# Fitting a two-helix minibinder against an FMN-binding protein

A tryptophan, with its broad, flat ring, was the landmark of this site, a mostly helical and hydrophobic patch with arginines at its edges. The target was a pyridoxamine 5'-phosphate oxidase-related FMN-binding protein from Herpetosiphonaceae, possibly just one domain of it. Every structure and outcome here came from prediction, not from the bench.

Target sequence: MQQQTEQLSDGQRLNAAQIWAFLAKAAVGRLATHDHAHNQSNLTPLFFVCEAPHIYFATQPGHKLNLLRRYPQGVGLQADAFDPESSTSVFVWGRYRDVPLGAEYAHATRLLAFKYGTGFWQQILDQATKALKAGPRAVITTISQATTGCIQIERIGGRRWEHGL

Starting binder, 64 residues: MKKKKKKKKELLDIYSTIQKAVKQEIEELRENDDDDDDDDNDNEIEVLEWFLDQLEIQKKKLQQ

Structure prediction before any mutation:
Amino acid sequence: MQQQTEQLSDGQRLNAAQIWAFLAKAAVGRLATHDHAHNQSNLTPLFFVCEAPHIYFATQPGHKLNLLRRYPQGVGLQADAFDPESSTSVFVWGRYRDVPLGAEYAHATRLLAFKYGTGFWQQILDQATKALKAGPRAVITTISQATTGCIQIERIGGRRWEHGL
Amino acid sequence: MKKKKKKKKELLDIYSTIQKAVKQEIEELRENDDDDDDDDNDNEIEVLEWFLDQLEIQKKKLQQ
């Protein structure tokens, strides 16, 4: 007789295995960064793959990457799911680092391509097409920079709420 | 209809140009592969070759 009121508290804490399973299925997350110089929080969408203790993601040159490189500590990733029956929220804290060309880069690229399939490659191909105007070196750079980021995971947390929607 | 067919042909030409650029880079990386076994050229070549494989798949889809 108490079913409907229990979902409004702190929710159920997820264990590590549940968090990893959730992150493996999550299609998109939100990258959390702090611009310490301007005392501002930033949240941006992120396509990613989680292979503990790493989160790999593709990014392009721009403000997001500049902030990650300038303020690599205290980087976060949040992902959630909402169903009529329940909500899940997972948060990861870590440190950003570039993934230079090499074995790790090849591995991360394979993971991202497997998770996102044609959409991953179409994005890269669209950008490479635009870069062609600047010559073949720009095309190579575009392909090489598409899978260059990693969040080194330092802390995880997650919760699940039951609700009767 | 003519516009859609012309755009598909233009896209196929662009993809072929990208393939040529990527193949040339792979050749240059193989020519510059030094004696140092720690060199990451082999790993970069692997990624570029995988990109070529995926690009070929996309070209075949456009032709069907």

In the starting model, the binder's first helix ran along target L125, A128, T129, L132 and P136 through I140. Its second helix covered target L101 through A113 and the tryptophan, W121. All mutations were in the binder, and each mutant was built on and compared with the working design, the best one up to that point.

## 1. N43→T and F51→Y

The verdict on N43→T with F51→Y was sharply reduced predicted binding. The binder could no longer be placed reliably. Binder N43 had rested on target G102 and A103, while F51 sat among target W121, I124, L125 and I143. Burying a hydroxyl in such greasy surroundings could be costly, but the threonine may also have contributed. The mutant was dropped.

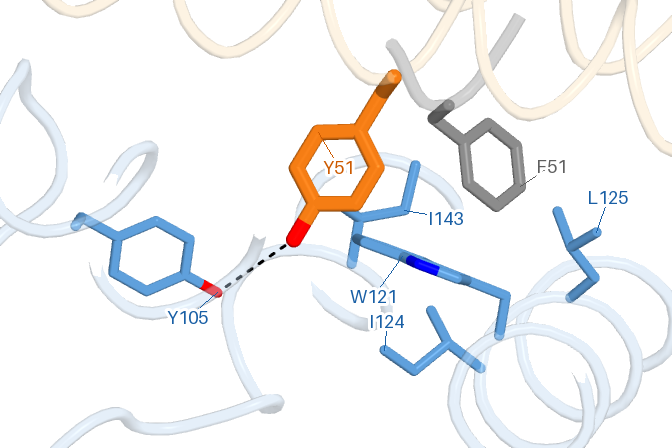
F51→Y near target W121, I124, L125 and I143, with the old side chain gray, the new one orange and target residues blue. Throughout, dashed lines are the polar contacts of just the one model drawn; the text follows the consensus of the predictions, so the two can differ.

## 2. Y15→L and L55→M

The Y15→L and L55→M changes hurt predicted binding badly, leaving no trustworthy complex. The original residues had both leaned on target L125, one from each binder helix. Since the replacements were hydrophobic too, shape may have mattered here, though neither could be singled out. Both were discarded.

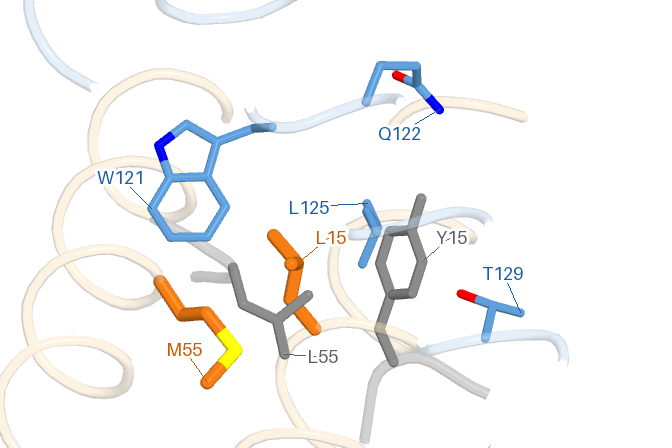
Y15→L and L55→M beside target W121, Q122, L125 and T129.

## 3. E44→F

E44→F on the target was predicted to be a large improvement. The glutamate had reached only target L101, whereas the phenyl ring also met Y105, I140 and S144. Elsewhere, binder N43 picked up target A106 and binder V22 lost target I140. The likely explanation was that a ring filled a largely nonpolar space poorly suited to a carboxylate. This became the working design.

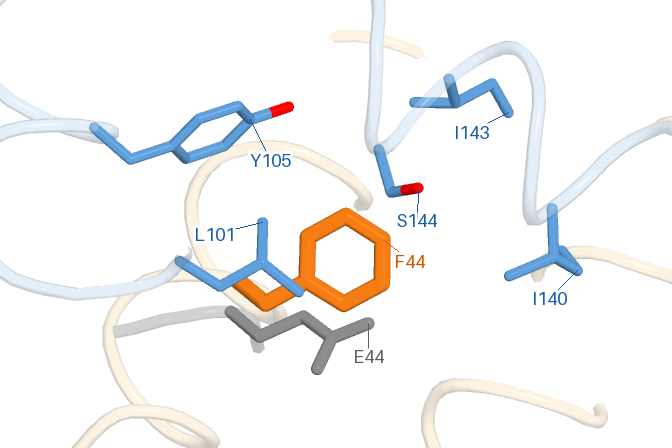
E44→F among target L101, Y105, I140, I143 and S144.

## 4. E46→R and L48→E

With E46→R and L48→E, the mutant was predicted to fall far behind the working design, and no dependable binding arrangement emerged. Binder E46 had formed a salt bridge with target R110, so arginine set like charges together. Binder L48 had covered target I143, a poor partner for glutamate. Either could have done the damage, and neither was kept.

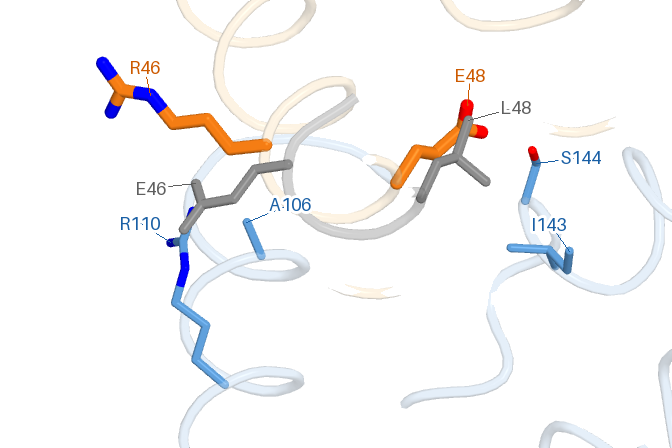
E46→R and L48→E near target A106, R110, I143 and S144.

## 5. N43→Y and W50→M

When N43→Y and W50→M were modeled, the complex was stabilized. Binder Y43 lay over the same target residues as the asparagine, G102, A103 and A106, whose small size leaves room for a ring. Binder M50 retained target R110 and W121 and added T109. Broader coverage at one position and flexibility at the other were both plausible reasons. The pair entered the working design together.

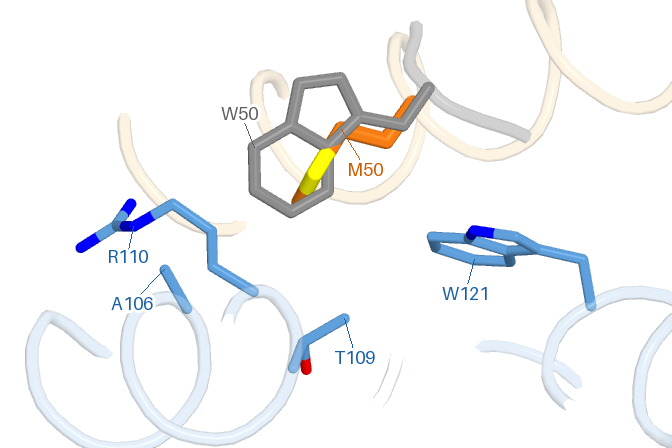
W50→M beside target A106, T109, R110 and W121.

## 6. L48→F and Q54→I

The verdict on L48→F with Q54→I was much weaker predicted binding. Binder F48 still touched target I143 and I54 still touched target W121, although binder I18 lost target T129. A bulkier ring or a branched side chain might have shifted the helices, but the contacts did not explain so large a drop. The working design stayed as it was.

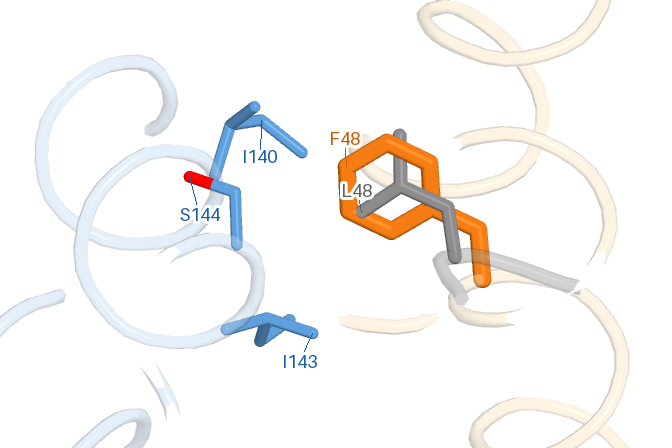
L48→F next to target I140, I143 and S144.

## 7. E25→K and M50→R

The E25→K and M50→R changes severely hurt predicted binding, and the binder's position became uncertain. Binder E25 had paired with target R137 and rested on I140, while M50 had lain against target T109, R110 and W121. Each mutation brought positive charge toward a target arginine, so repulsion was a reasonable suspect at either spot. Both were rejected.

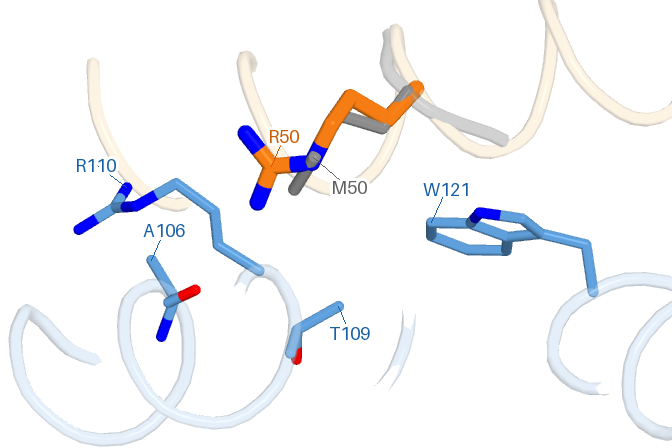
M50→R, laid onto the earlier design's pose, near target A106, T109, R110 and W121.

## 8. F51→W

F51→W on the target meant a large predicted impairment. The indole met the same target residues as the phenyl ring: W121, I124, L125 and I143. However, binder I18 lost target T129 and binder L48 lost target I143. That suggested a pocket already full, where a larger ring pried neighboring contacts apart. Phenylalanine stayed.

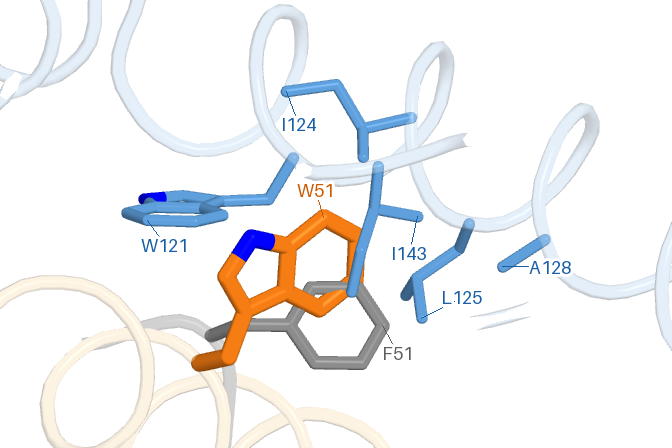
F51→W among target W121, I124, L125, A128 and I143.

## 9. D40→H and Q54→H

With D40→H and Q54→H, the mutant was predicted to improve on the working design. Binder H40 touched target L101, just as the aspartate had. Binder Q54 had met only target W121, but H54 also reached T118, Q122 and L125, and hydrogen-bonded to both the side chain and backbone of Q122. Binder M50 lost target T109.

A polar ring seemed well suited to this mix of aromatic and polar neighbors, although the pairing left the credit uncertain. Both histidines were carried forward.

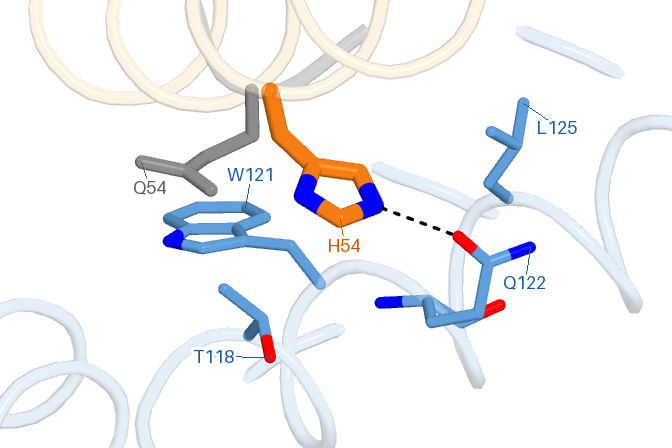
Q54→H beside target T118, W121, Q122 and L125.

## 10. A21→V and V47→I

When A21→V and V47→I were modeled, the stability of the complex was essentially unaffected. Binder V21 added target V139 and I140 to P136, and I47 added target W121 to Y105, A106 and T109. Meanwhile, binder I18 lost target V139. The extra bulk apparently redistributed the packing without improving it, and was not adopted.

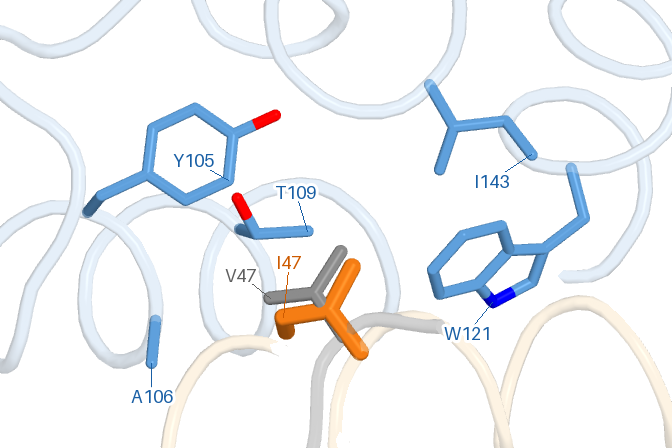
V47→I among target Y105, A106, T109, W121 and I143.

## 11. M50→T and H54→M

The verdict on M50→T with H54→M was greatly reduced predicted binding. The short threonine kept target W121 but no longer reached R110. Binder M54 kept target W121 and L125 but gave up T118 and Q122, hydrogen bonds included. Lost reach and lost polar anchoring could each have mattered, and the mutant was set aside.

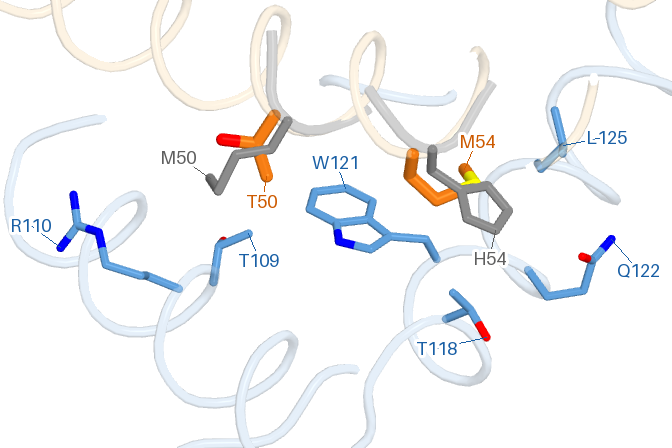
H54→M and M50→T near target T109, R110, T118, W121, Q122 and L125.

## 12. Y43→V

The Y43→V change hurt predicted binding. Valine touched the same target G102, A103 and A106, so the identity of the partners explained nothing. A flat ring presumably covered this shallow surface better than a short, branched side chain, and valine also favors helices less. Tyrosine was retained.

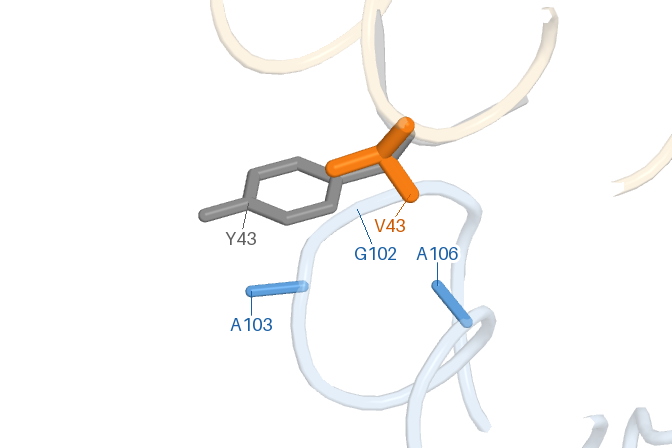
Y43→V over target G102, A103 and A106.

## 13. Y15→T and M50→L

Y15→T with M50→L on the target came out as a predicted impairment. Binder Y15 had rested on target L125, but threonine made no lasting contact. Binder L50 preserved target R110 and W121. Binder H54 also lost target L125 and its hydrogen bond to the Q122 backbone. The contacts pointed toward loosening around L125, without clearing the leucine of blame. Neither mutation was kept.

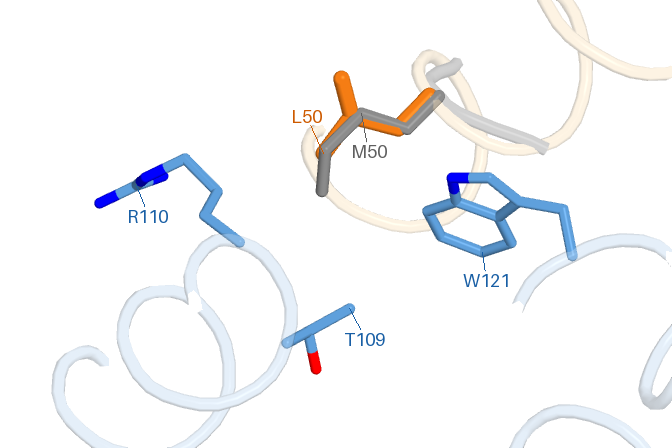
M50→L beside target T109, R110 and W121.

## 14. E28→R

With E28→R, predicted binding was about level with the working design. The glutamate had only grazed target R137, and arginine put a like charge nearby. Binder I14 gained target L132, and binder V47 gained target W121. At this edge of the site, water and side-chain mobility may have softened the repulsion. Glutamate stayed.

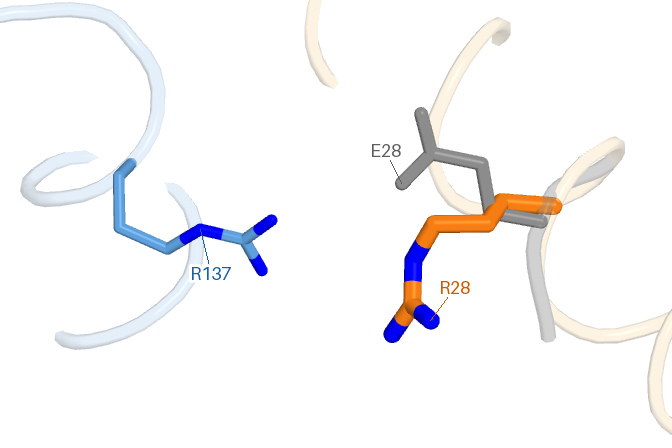
E28→R near target R137.

## 15. H40→S

When H40→S was modeled, the complex was about as stable as before. Histidine had lain against target L101, while serine merely brushed L101 and G102. That contact seemed to be worth little, pointing to binder H54 as the likelier source of the gain in mutant 9, though removing the aspartate could also have helped. H40 remained in place.

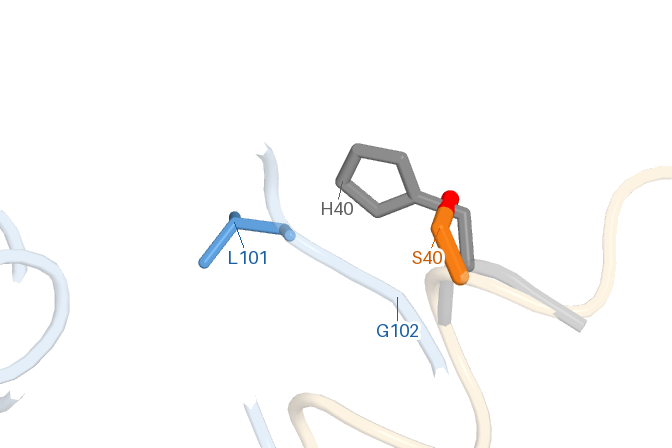
H40→S next to target L101 and G102.

## 16. V22→M and F51→W

The verdict on V22→M with F51→W was a steep fall in predicted binding. Binder M22 settled on target I143, which valine had only skimmed, and binder M50 regained target T109. W51 kept the phenylalanine's partners, but binder I18 lost target A128 and T129, and binder L48 lost target I143. This echoed mutant 8, so crowding by tryptophan was the likely cause, and methionine did not rescue it. The pair was dropped.

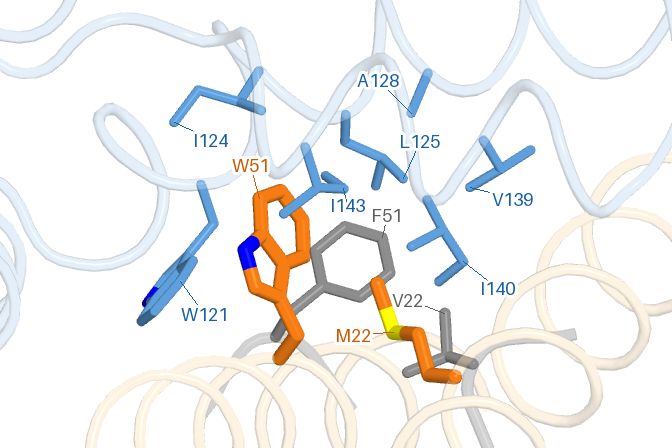
F51→W and V22→M among target W121, I124, L125, A128, V139, I140 and I143.

## 17. E25→V

The E25→V change was roughly neutral for predicted binding. Valine kept target I140 but gave up the salt bridge to R137. Binder I14 gained target L132, while binder I18 lost target T129 and binder A21 lost target P136. The salt bridge appeared dispensable, as exposed ion pairs often are. The working design kept E25.

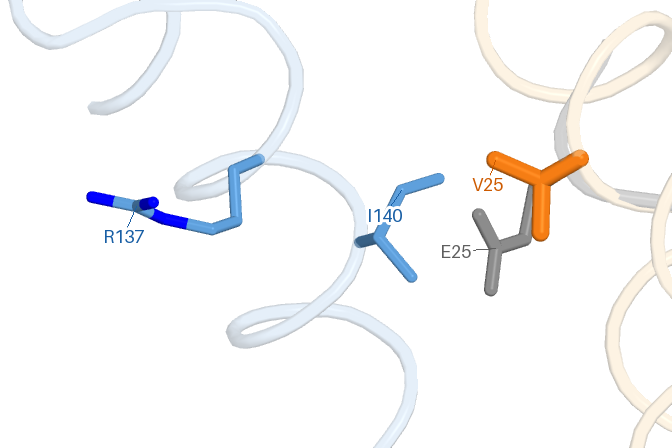
E25→V beside target R137 and I140.

## 18. I18→K

I18→K on the target was a major predicted impairment, with no credible placement of the binder. Isoleucine had nestled against target A128, T129 and V139. Lysine probably forced a charge into a mostly nonpolar spot with no acidic partner to offset the loss of water. Isoleucine was kept.

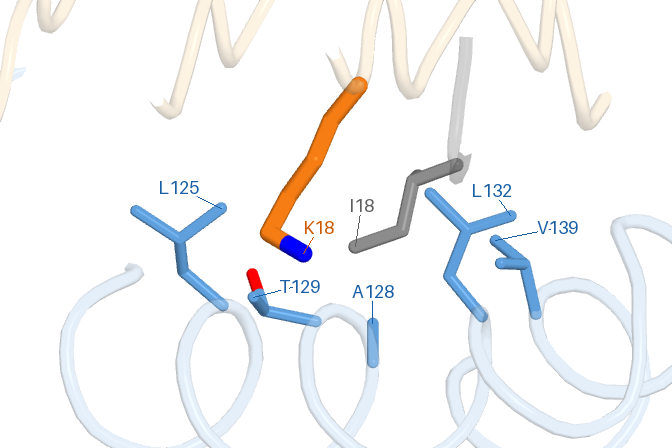
I18→K among target L125, A128, T129, L132 and V139.

## 19. Q58→L

With Q58→L, predicted binding regressed from the working design. Glutamine had rested on target L125, whereas leucine made only glancing contact with Q122 and L125. Binder H54 lost its hydrogen bonds to target Q122, and binder I18 lost target V139. The glutamine may have helped hold the neighboring histidine in position, and it was retained.

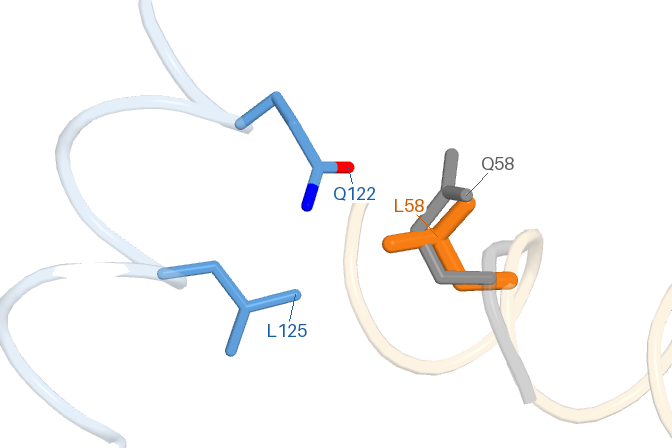
Q58→L near target Q122 and L125.

## The best design and what the target wanted

The best design was mutant 9, carrying D40→H, N43→Y, E44→F, W50→M and Q54→H. It was predicted to bind far better than the starting binder, with a confidently modeled interface.

Final sequence: MKKKKKKKKELLDIYSTIQKAVKQEIEELRENDDDDDDDHNDYFIEVLEMFLDHLEIQKKKLQQ

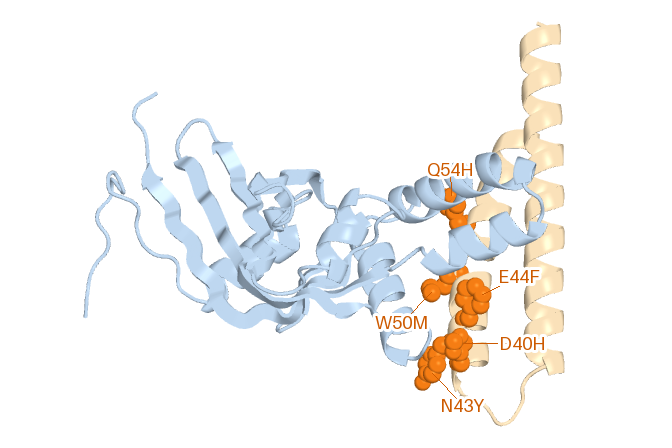
The whole final complex, with the target pale blue, the binder pale orange and the side chains that differ from the start as orange spheres.

The predictions favored a snug hydrophobic core. That meant phenylalanine at binder 51 against target W121, I124, L125 and I143, isoleucine at binder 18 against target A128, T129 and V139, and phenylalanine at binder 44 by target I140 and S144. Tyrosine at binder 43 was preferred to valine over the small target residues G102, A103 and A106.

Beside the core, they favored a polar ring at binder 54 able to hydrogen-bond with target Q122, with glutamine nearby at 58. A long, uncharged methionine suited binder 50. The evidence for H54 and M50 came from paired mutations, as did the case for keeping binder Y15 and L55 on target L125, L48 on target I143, and E46 opposite target R110.

Binder positions 25, 28 and 40 tolerated the single substitutions tried, and slightly larger residues at 21 and 47 together gained nothing. The clearest things to avoid, according to the predictions, were extra bulk at 51, a buried charge at 18, valine at 43 and leucine at 58. Positive charge facing target R110 was also suspect, though it was never tested alone.